The target is a GGDEF domain-containing protein from unclassified candidate division Zixibacteria.

Target sequence: MDNLVNGRKKCGSFAGLINYELKRAERYRIFLSLVVLNVGPILELGGNGLLSKEPEKEKFLGDLRETLKGTIRDVDLLSGHTGFKIGLLLPETPRQGAEAAARRISELVYGFCSDYFKKPADYLVPVEISSFPDASGARSIASYIEDFETIN

Starting minibinder: SETEEEREERFQRLKEEFLKEIEGMSADEARKKFREVTVEFAGQFTEEHWIEMYKALLKAVEEKEQ

The predicted pose of the binder on its target:
């Protein structure tokens, strides 16, 4: 769940926020980008046994999200406690800016993991970047809505 | 658009180029290059592809840190 200010609530989920921001971007012809970090491989292949149970995985993901939240703009939207994918929605950001943000965030995740596990990290964090308008034929922002859907 | 076979060939070329490029790098430099590549080619390959390249990185890094 994202932070709600002034009672402004577009949707109770990150999927709803994607849909809302995408419709705004399409209507007003504004840039929008989405960066998706897949931390599944860290949870399955890394962690030196420290992430063997679900509460430990949830704590790791929560701590990682808090670290990332401290490094992004106030207008950026970070996915909450959903699965093994971390979404970063970047308003008014074209693909080139999203690529720069993804590089910075990837380095922060690497440093976070090294500190968290107290060793140099050989960690795999696959990254996906999708932008509006779509210039590359890559997977569209809309196609990621299902990845973050929590209908309950 | 690109077939599965064409994507596999493109991935294998990227992997070969990556491993060649990191031969002269320190372990830390190779790790950083790997992260740069995952962003540069974001969304273009499957998780299985990235795991394959990651395993090749670990082998190369192990040899550098002997």
């Amino acid at each position: 769940m994202d932070n709600l200010v002034n009672g402004r609530k577009k949707c109770g989920s990150f999927a709803g926020l994607i849909n809302y921001e995408l419709k705004r971007a399409e209507r007003y012809r504004i840039f929008l980008s989405l960066v998706v970090l897949n931390v599944g491989p860290i949870l399955e292949l890394g962690g030196n046994g420290l992430l063997s149970k679900e509460p430990e995985k949830e704590k790791f993901l929560g701590d990682l999200r808090e670290t990332l939240k401290g490094t992004i703009r106030d207008v950026d939207l970070l996915s909450g406690h959903t699965g093994f994918k971390i979404g970063l929605l970047l308003p008014e950001t074209p693909r080139q800016g999203a690529e720069a943000a993804a590089r910075r965030i990837s380095e922060l995740v690497y440093g976070f993991c090294s500190d968290y596990f107290k060793k140099p990290a050989d960690y795999l964090v696959p990254v996906e970047i999708s932008s509006f308008p779509d210039a590359s034929g890559a997977r569209s922002i809309a196609s990621y809505i299902e990845d973050f859907e929590t209908i309950n | 658009s690109e077939t599965e076979e064409e994507r596999e060939e493109r991935f294998q070329r990227l992997k070969e180029e990556f491993l060649k490029e990191i031969e002269g790098m320190s372990a830390d430099e190779a790790r950083k290059k790997f992260r740069e590549v995952t962003v540069e080619f974001a969304g273009q390959f499957t998780e299985e592809h990235w795991i394959e390249m990651y395993k090749a990185l670990l082998k190369a890094v192990e040899e550098k840190e002997q």

All structures and outcomes described here were predicted by a model, not measured in an experiment.

## Mutant 1: R35M and G43H

With R35M in the binder's second helix and G43H in the following loop, computed binding fell sharply. Binder Arg35 had formed a salt bridge with target Glu107 and lain against target Tyr110, while Gly43 had made a backbone-to-backbone hydrogen bond with target Val127. Methionine lacks the charge, and histidine may strain a loop suited to glycine. The mutant could not be placed reliably, so neither explanation could be checked.

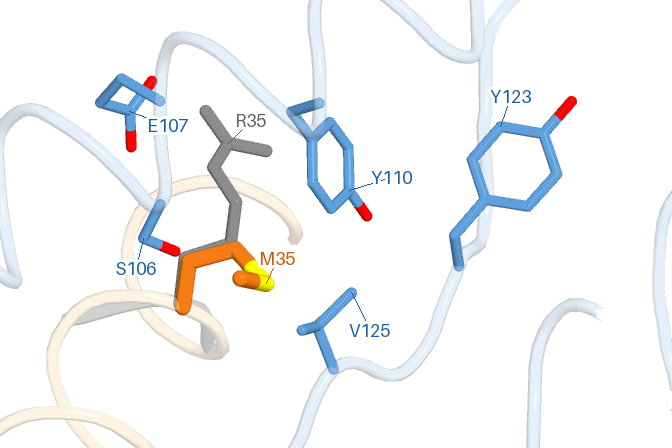
R35M laid onto the earlier pose, with the old side chain gray, the new one orange and target residues, including Glu107 and Tyr110, blue. The close-ups each come from a single predicted structure, whose polar contacts are dashed; some don't hold up in repeat predictions, and the text doesn't count them.

## Mutant 2: E47L and E62K

Two substitutions in the third helix, E47L and E62K, raised computed binding. Binder Glu47 had hydrogen-bonded to target Asn38, whereas Leu47 only grazed the target's Asn38, Pro41 and Pro126. Position 62 had no lasting contact either way. Leucine may suit the nearby prolines, or a less negative binder may suit this acidic site, but the effects were not separated. Both substitutions were carried forward.

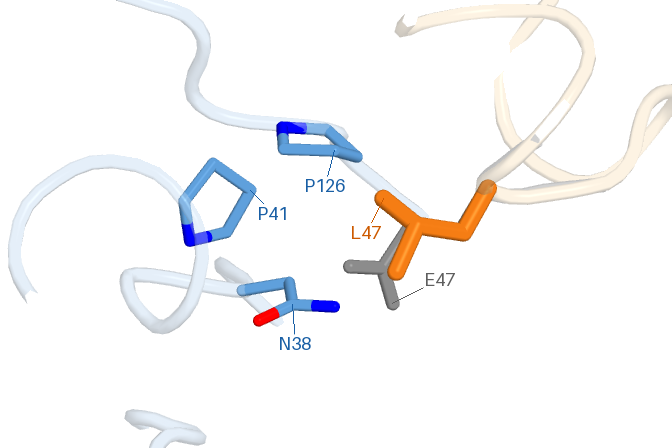
E47L beside target Asn38, Pro41 and Pro126.

## Mutant 3: R31H and A42F

Pairing R31H in the second helix with A42F in the loop sent computed binding far below that of the best design so far. Binder Arg31 had formed a salt bridge with target Asp122, and Ala42 had nestled against the target strand from Val127 to Ile129. No dependable complex emerged. A mostly neutral histidine would probably lose the bridge, and phenylalanine might crowd the strand.

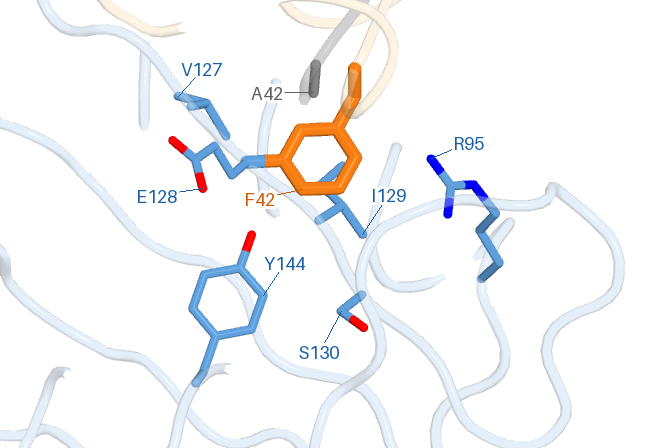
A42F with target Arg95, Val127 through Ser130, and Tyr144.

## Mutant 4: K32G

K32G, alone in the second helix, lowered computed binding. In the best design so far, binder Lys32 only brushed target Glu107. Glycine made no steady contact, although binder Arg35 gained packing against that glutamate. Even a lightly engaged residue can matter: lysine may have supplied useful positive charge, and flexible glycine tends to destabilize helices.

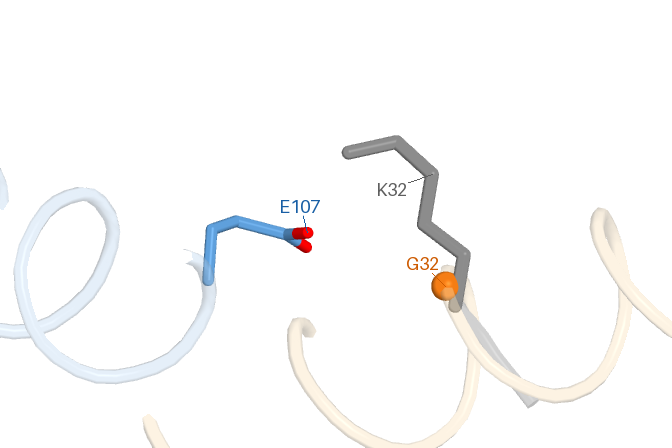
K32G near target Glu107.

## Mutant 5: T38V

After T38V in the second helix, computed binding went up. Binder Thr38 had made only glancing contact with target Val125 and Val127, but Val38 settled against target Pro126. Valine is about the size of threonine, with a methyl in place of the hydroxyl, so it probably matched this nonpolar stretch better without needing more room. The substitution was kept.

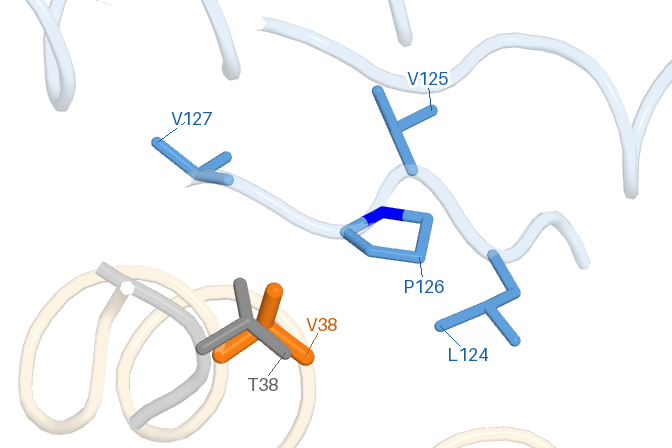
T38V alongside target Leu124, Val125, Pro126 and Val127.

## Mutant 6: G43L, L47F and Y54N

This mutant combined G43L in the loop with L47F and Y54N in the third helix, and computed binding dropped steeply. Binder Tyr54 had hydrogen-bonded to the backbone of target Asp122 and rested against it and target Leu45, Tyr123 and Leu124. Asparagine may be too short for that role. Leu43 could also have disturbed the loop's bond to target Val127, while Phe47 added bulk at a lightly touching position. With no trustworthy placement, the cause remained open.

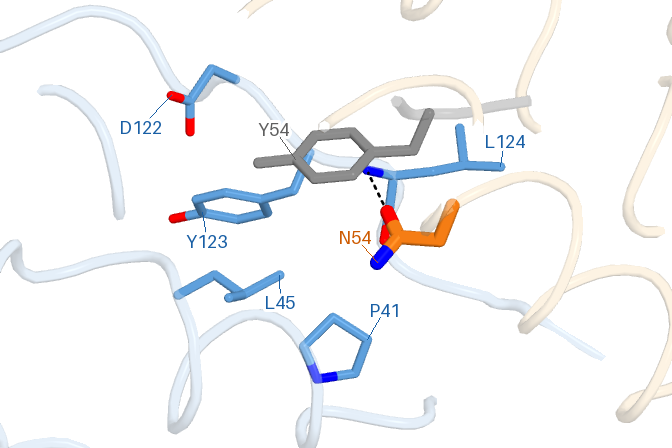
Y54N among target Pro41, Leu45, Asp122, Tyr123 and Leu124.

## Mutant 7: E9A, E40L and Y54H

E9A, E40L and Y54H, one in each helix, together increased computed binding. Binder His54 lost tyrosine's contact with target Leu45 but preserved the hydrogen bond to the target's Asp122 backbone and the packing against its Tyr123 and Leu124. A smaller ring that can donate a hydrogen bond apparently sufficed. Binder Val38 also gained contact with target Val127.

Positions 9 and 40 made no steady contact before or after, though removing their negative charges may have helped. No single substitution could be credited, and all three entered the best design so far.

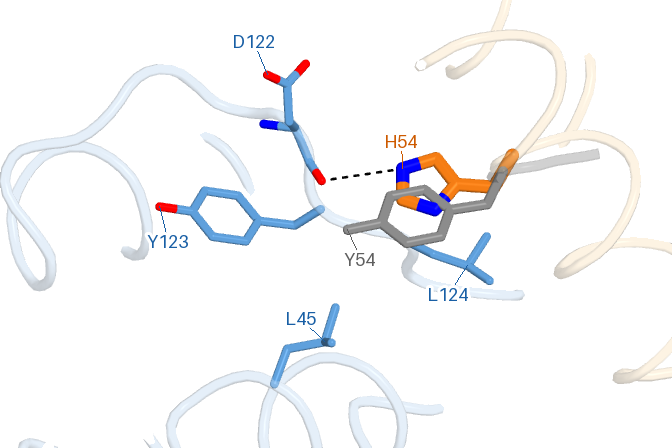
Y54H with target Leu45, Asp122, Tyr123 and Leu124.

## Mutant 8: L14F and A60V

L14F in the first helix and A60V in the third left computed binding essentially unchanged. Neither position engaged the target with the old or the larger new side chain. Elsewhere, binder Trp50 picked up target Pro126 while binder Val38 let go of target Val127, shifts that may have offset each other. The pair was not retained.

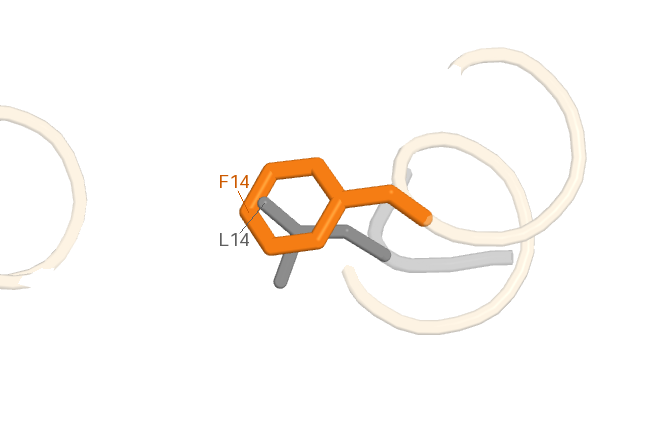
L14F, with no target residue close enough to be drawn.

## Mutant 9: V39Q and W50T

V39Q in the second helix and W50T in the third brought a large fall in computed binding. Binder Val39 had sat against Ala102 and Arg103 on a target helix, and Trp50 had covered target Leu124. The model found no convincing arrangement for the mutant. Polar glutamine and much smaller threonine plausibly weakened two separate hydrophobic contacts at once.

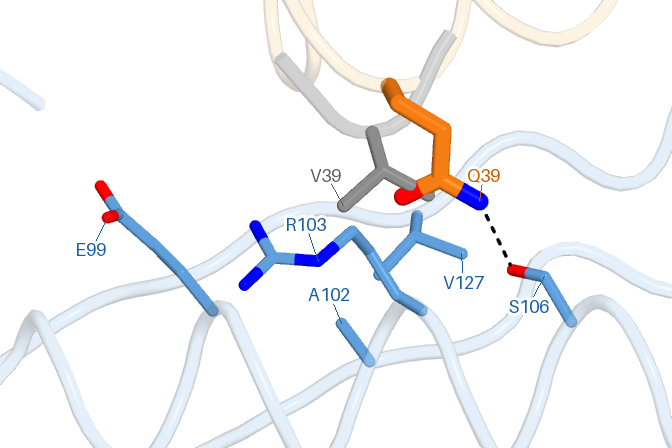
V39Q near target Glu99, Ala102, Arg103, Ser106 and Val127.

## Mutant 10: R35I

With only R35I, in the second helix, computed binding went down. Isoleucine still lay against target Glu107 and Tyr110 and added target Ser106, while binder Val39 reached target Glu99. The salt bridge to Glu107 was gone, however. Since the added packing did not compensate, arginine's charge probably mattered, although isoleucine is also less suited to helices.

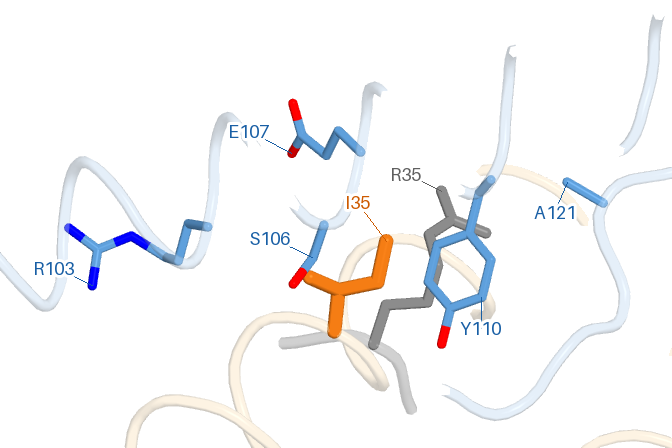
R35I with target residues including Ser106, Glu107 and Tyr110.

## Mutant 11: R31K, R35K and A42G

Combining R31K and R35K in the second helix with A42G in the loop cut computed binding heavily. Both lysines preserved the salt bridges, to target Asp122 and Glu107 respectively, but no longer packed against those partners. Binder Gly42 only skimmed target Val127, Glu128 and Ile129, where alanine had fitted closely. Charge pairing alone thus seemed insufficient, though the loss could have come from the arginines, the missing methyl group or both.

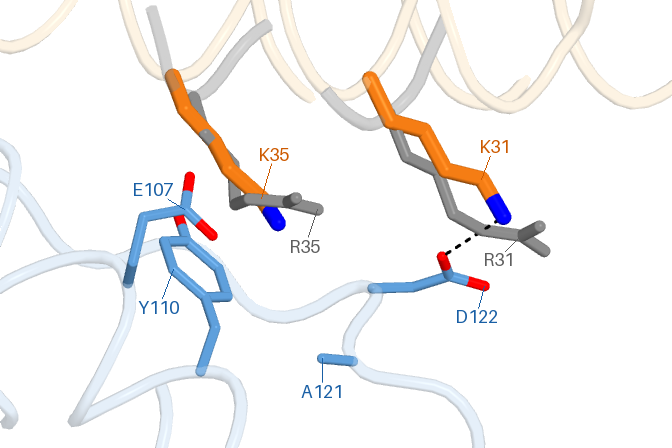
R35K and R31K with target Glu107, Tyr110, Ala121 and Asp122.

## Mutant 12: F34Y and A42I

F34Y in the second helix, together with A42I in the loop, reduced computed binding. The binder shifted on the target: its residue 34 moved from target Leu124 to Asp122, and Ile42 reached target Ala102 and Arg103 while keeping Val127 and Ile129.

New contacts linked binder Gly43, Leu47 and Trp50 to target Arg95, Pro126 and Val125, respectively. However, binder Arg35 lost its packing against target Glu107, and binder Val38 left target Pro126 and Val127. The bulkier isoleucine may have driven this rearrangement.

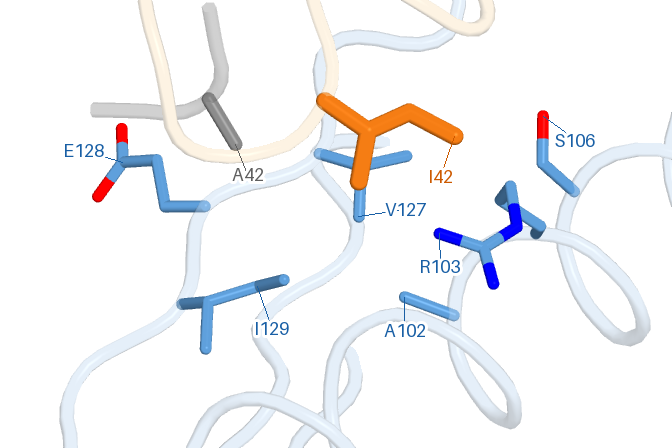
A42I amid target residues including Ala102, Arg103, Val127 and Ile129.

## Mutant 13: W50Y

W50Y in the third helix took computed binding down. Binder Tyr50 kept tryptophan's contact with target Leu124 and added target Pro126, so the contacts did not explain the decline. Tryptophan's broader, more hydrophobic ring system may cover this surface better or support the binder's own fold.

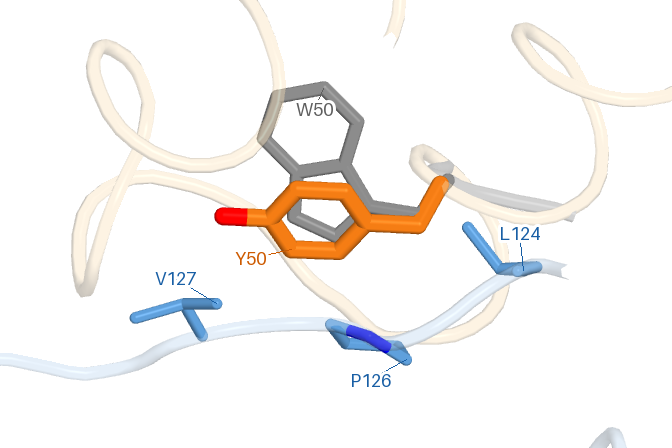
W50Y beside target Leu124, Pro126 and Val127.

## Mutant 14: F34H, R35H and A42L

When F34H and R35H in the second helix joined A42L in the loop, computed binding plunged. No reliable complex was predicted. The histidines probably weakened both Phe34's nonpolar contact with target Leu124 and Arg35's salt bridge with target Glu107. Leucine may also have fitted poorly into alanine's place against the target strand.

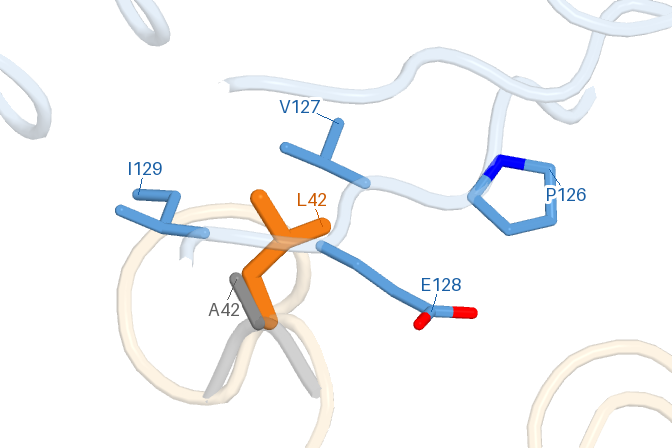
A42L laid onto the earlier pose, with target Pro126 through Ile129.

## Mutant 15: R31L and V39A

R31L and V39A, both in the second helix, drove computed binding far down, and the binder's placement became uncertain. Leucine could not reproduce Arg31's salt bridge with target Asp122, and alanine offered less surface than valine to target Ala102 and Arg103. Either loss could have been responsible.

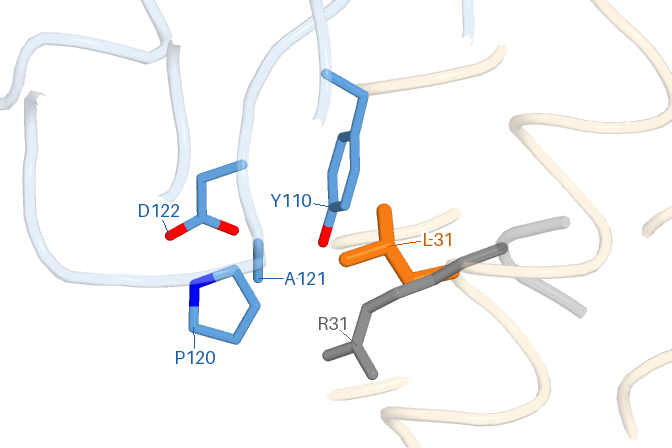
R31L near target Tyr110, Pro120, Ala121 and Asp122.

## Mutant 16: F34Y

On its own, F34Y in the second helix lowered computed binding greatly. Binder Tyr34 still met target Leu124, so no lost contact at this position accounted for the result. One possibility is that the added hydroxyl was costly to bury in a snug, nonpolar space. Mutant 12 carried the same substitution and suffered less, suggesting that A42I and the accompanying shift partly relieved the problem.

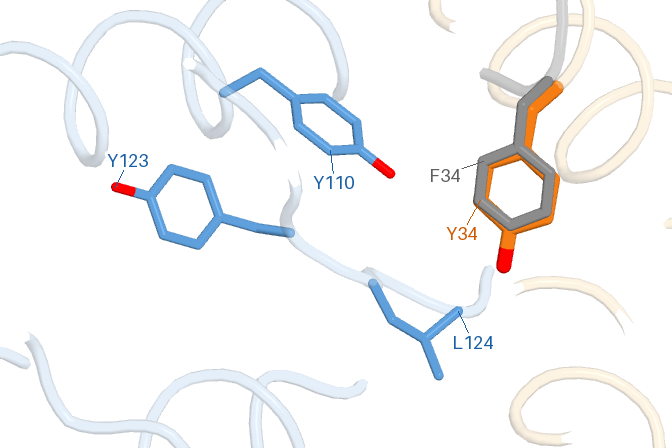
F34Y with target Tyr110, Tyr123 and Leu124.

## The resulting design

The best design overall was mutant 7, carrying E9A, T38V, E40L, E47L, Y54H and E62K. Its computed binding was far above that of the starting design, and its interface was predicted with confidence.

Final sequence: SETEEEREARFQRLKEEFLKEIEGMSADEARKKFREVVVLFAGQFTLEHWIEMHKALLKAVKEKEQ

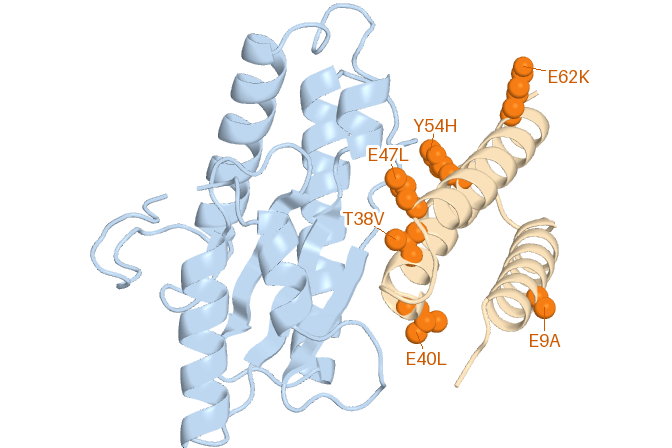
The whole final complex, with the target pale blue, the binder pale orange and side chains that differ from the start as orange spheres.

The predictions favor a binder that covers the target's Asp122 to Ile129 stretch with closely fitted nonpolar side chains: Phe34 and Trp50 on target Leu124, Val38 on target Pro126 and Val127, and Ala42 on the strand. Two hydrogen bonds to the target backbone flank this patch, from binder Gly43 to Val127 and from a ring at position 54, histidine or tyrosine, to Asp122. Binder Val39 rests on target Ala102 and Arg103, and Leu58 on target Asp122. Arginines at 31 and 35 pair with the target's Asp122 and Glu107, and shedding peripheral glutamates appears favorable.

Single substitutions argue against tyrosine at 34 or 50, isoleucine at 35 and glycine at 32. The predictions also favor leaving binder Arg31, Val39, Ala42 and Gly43 alone, though less certainly, because these were changed only in combination with other positions.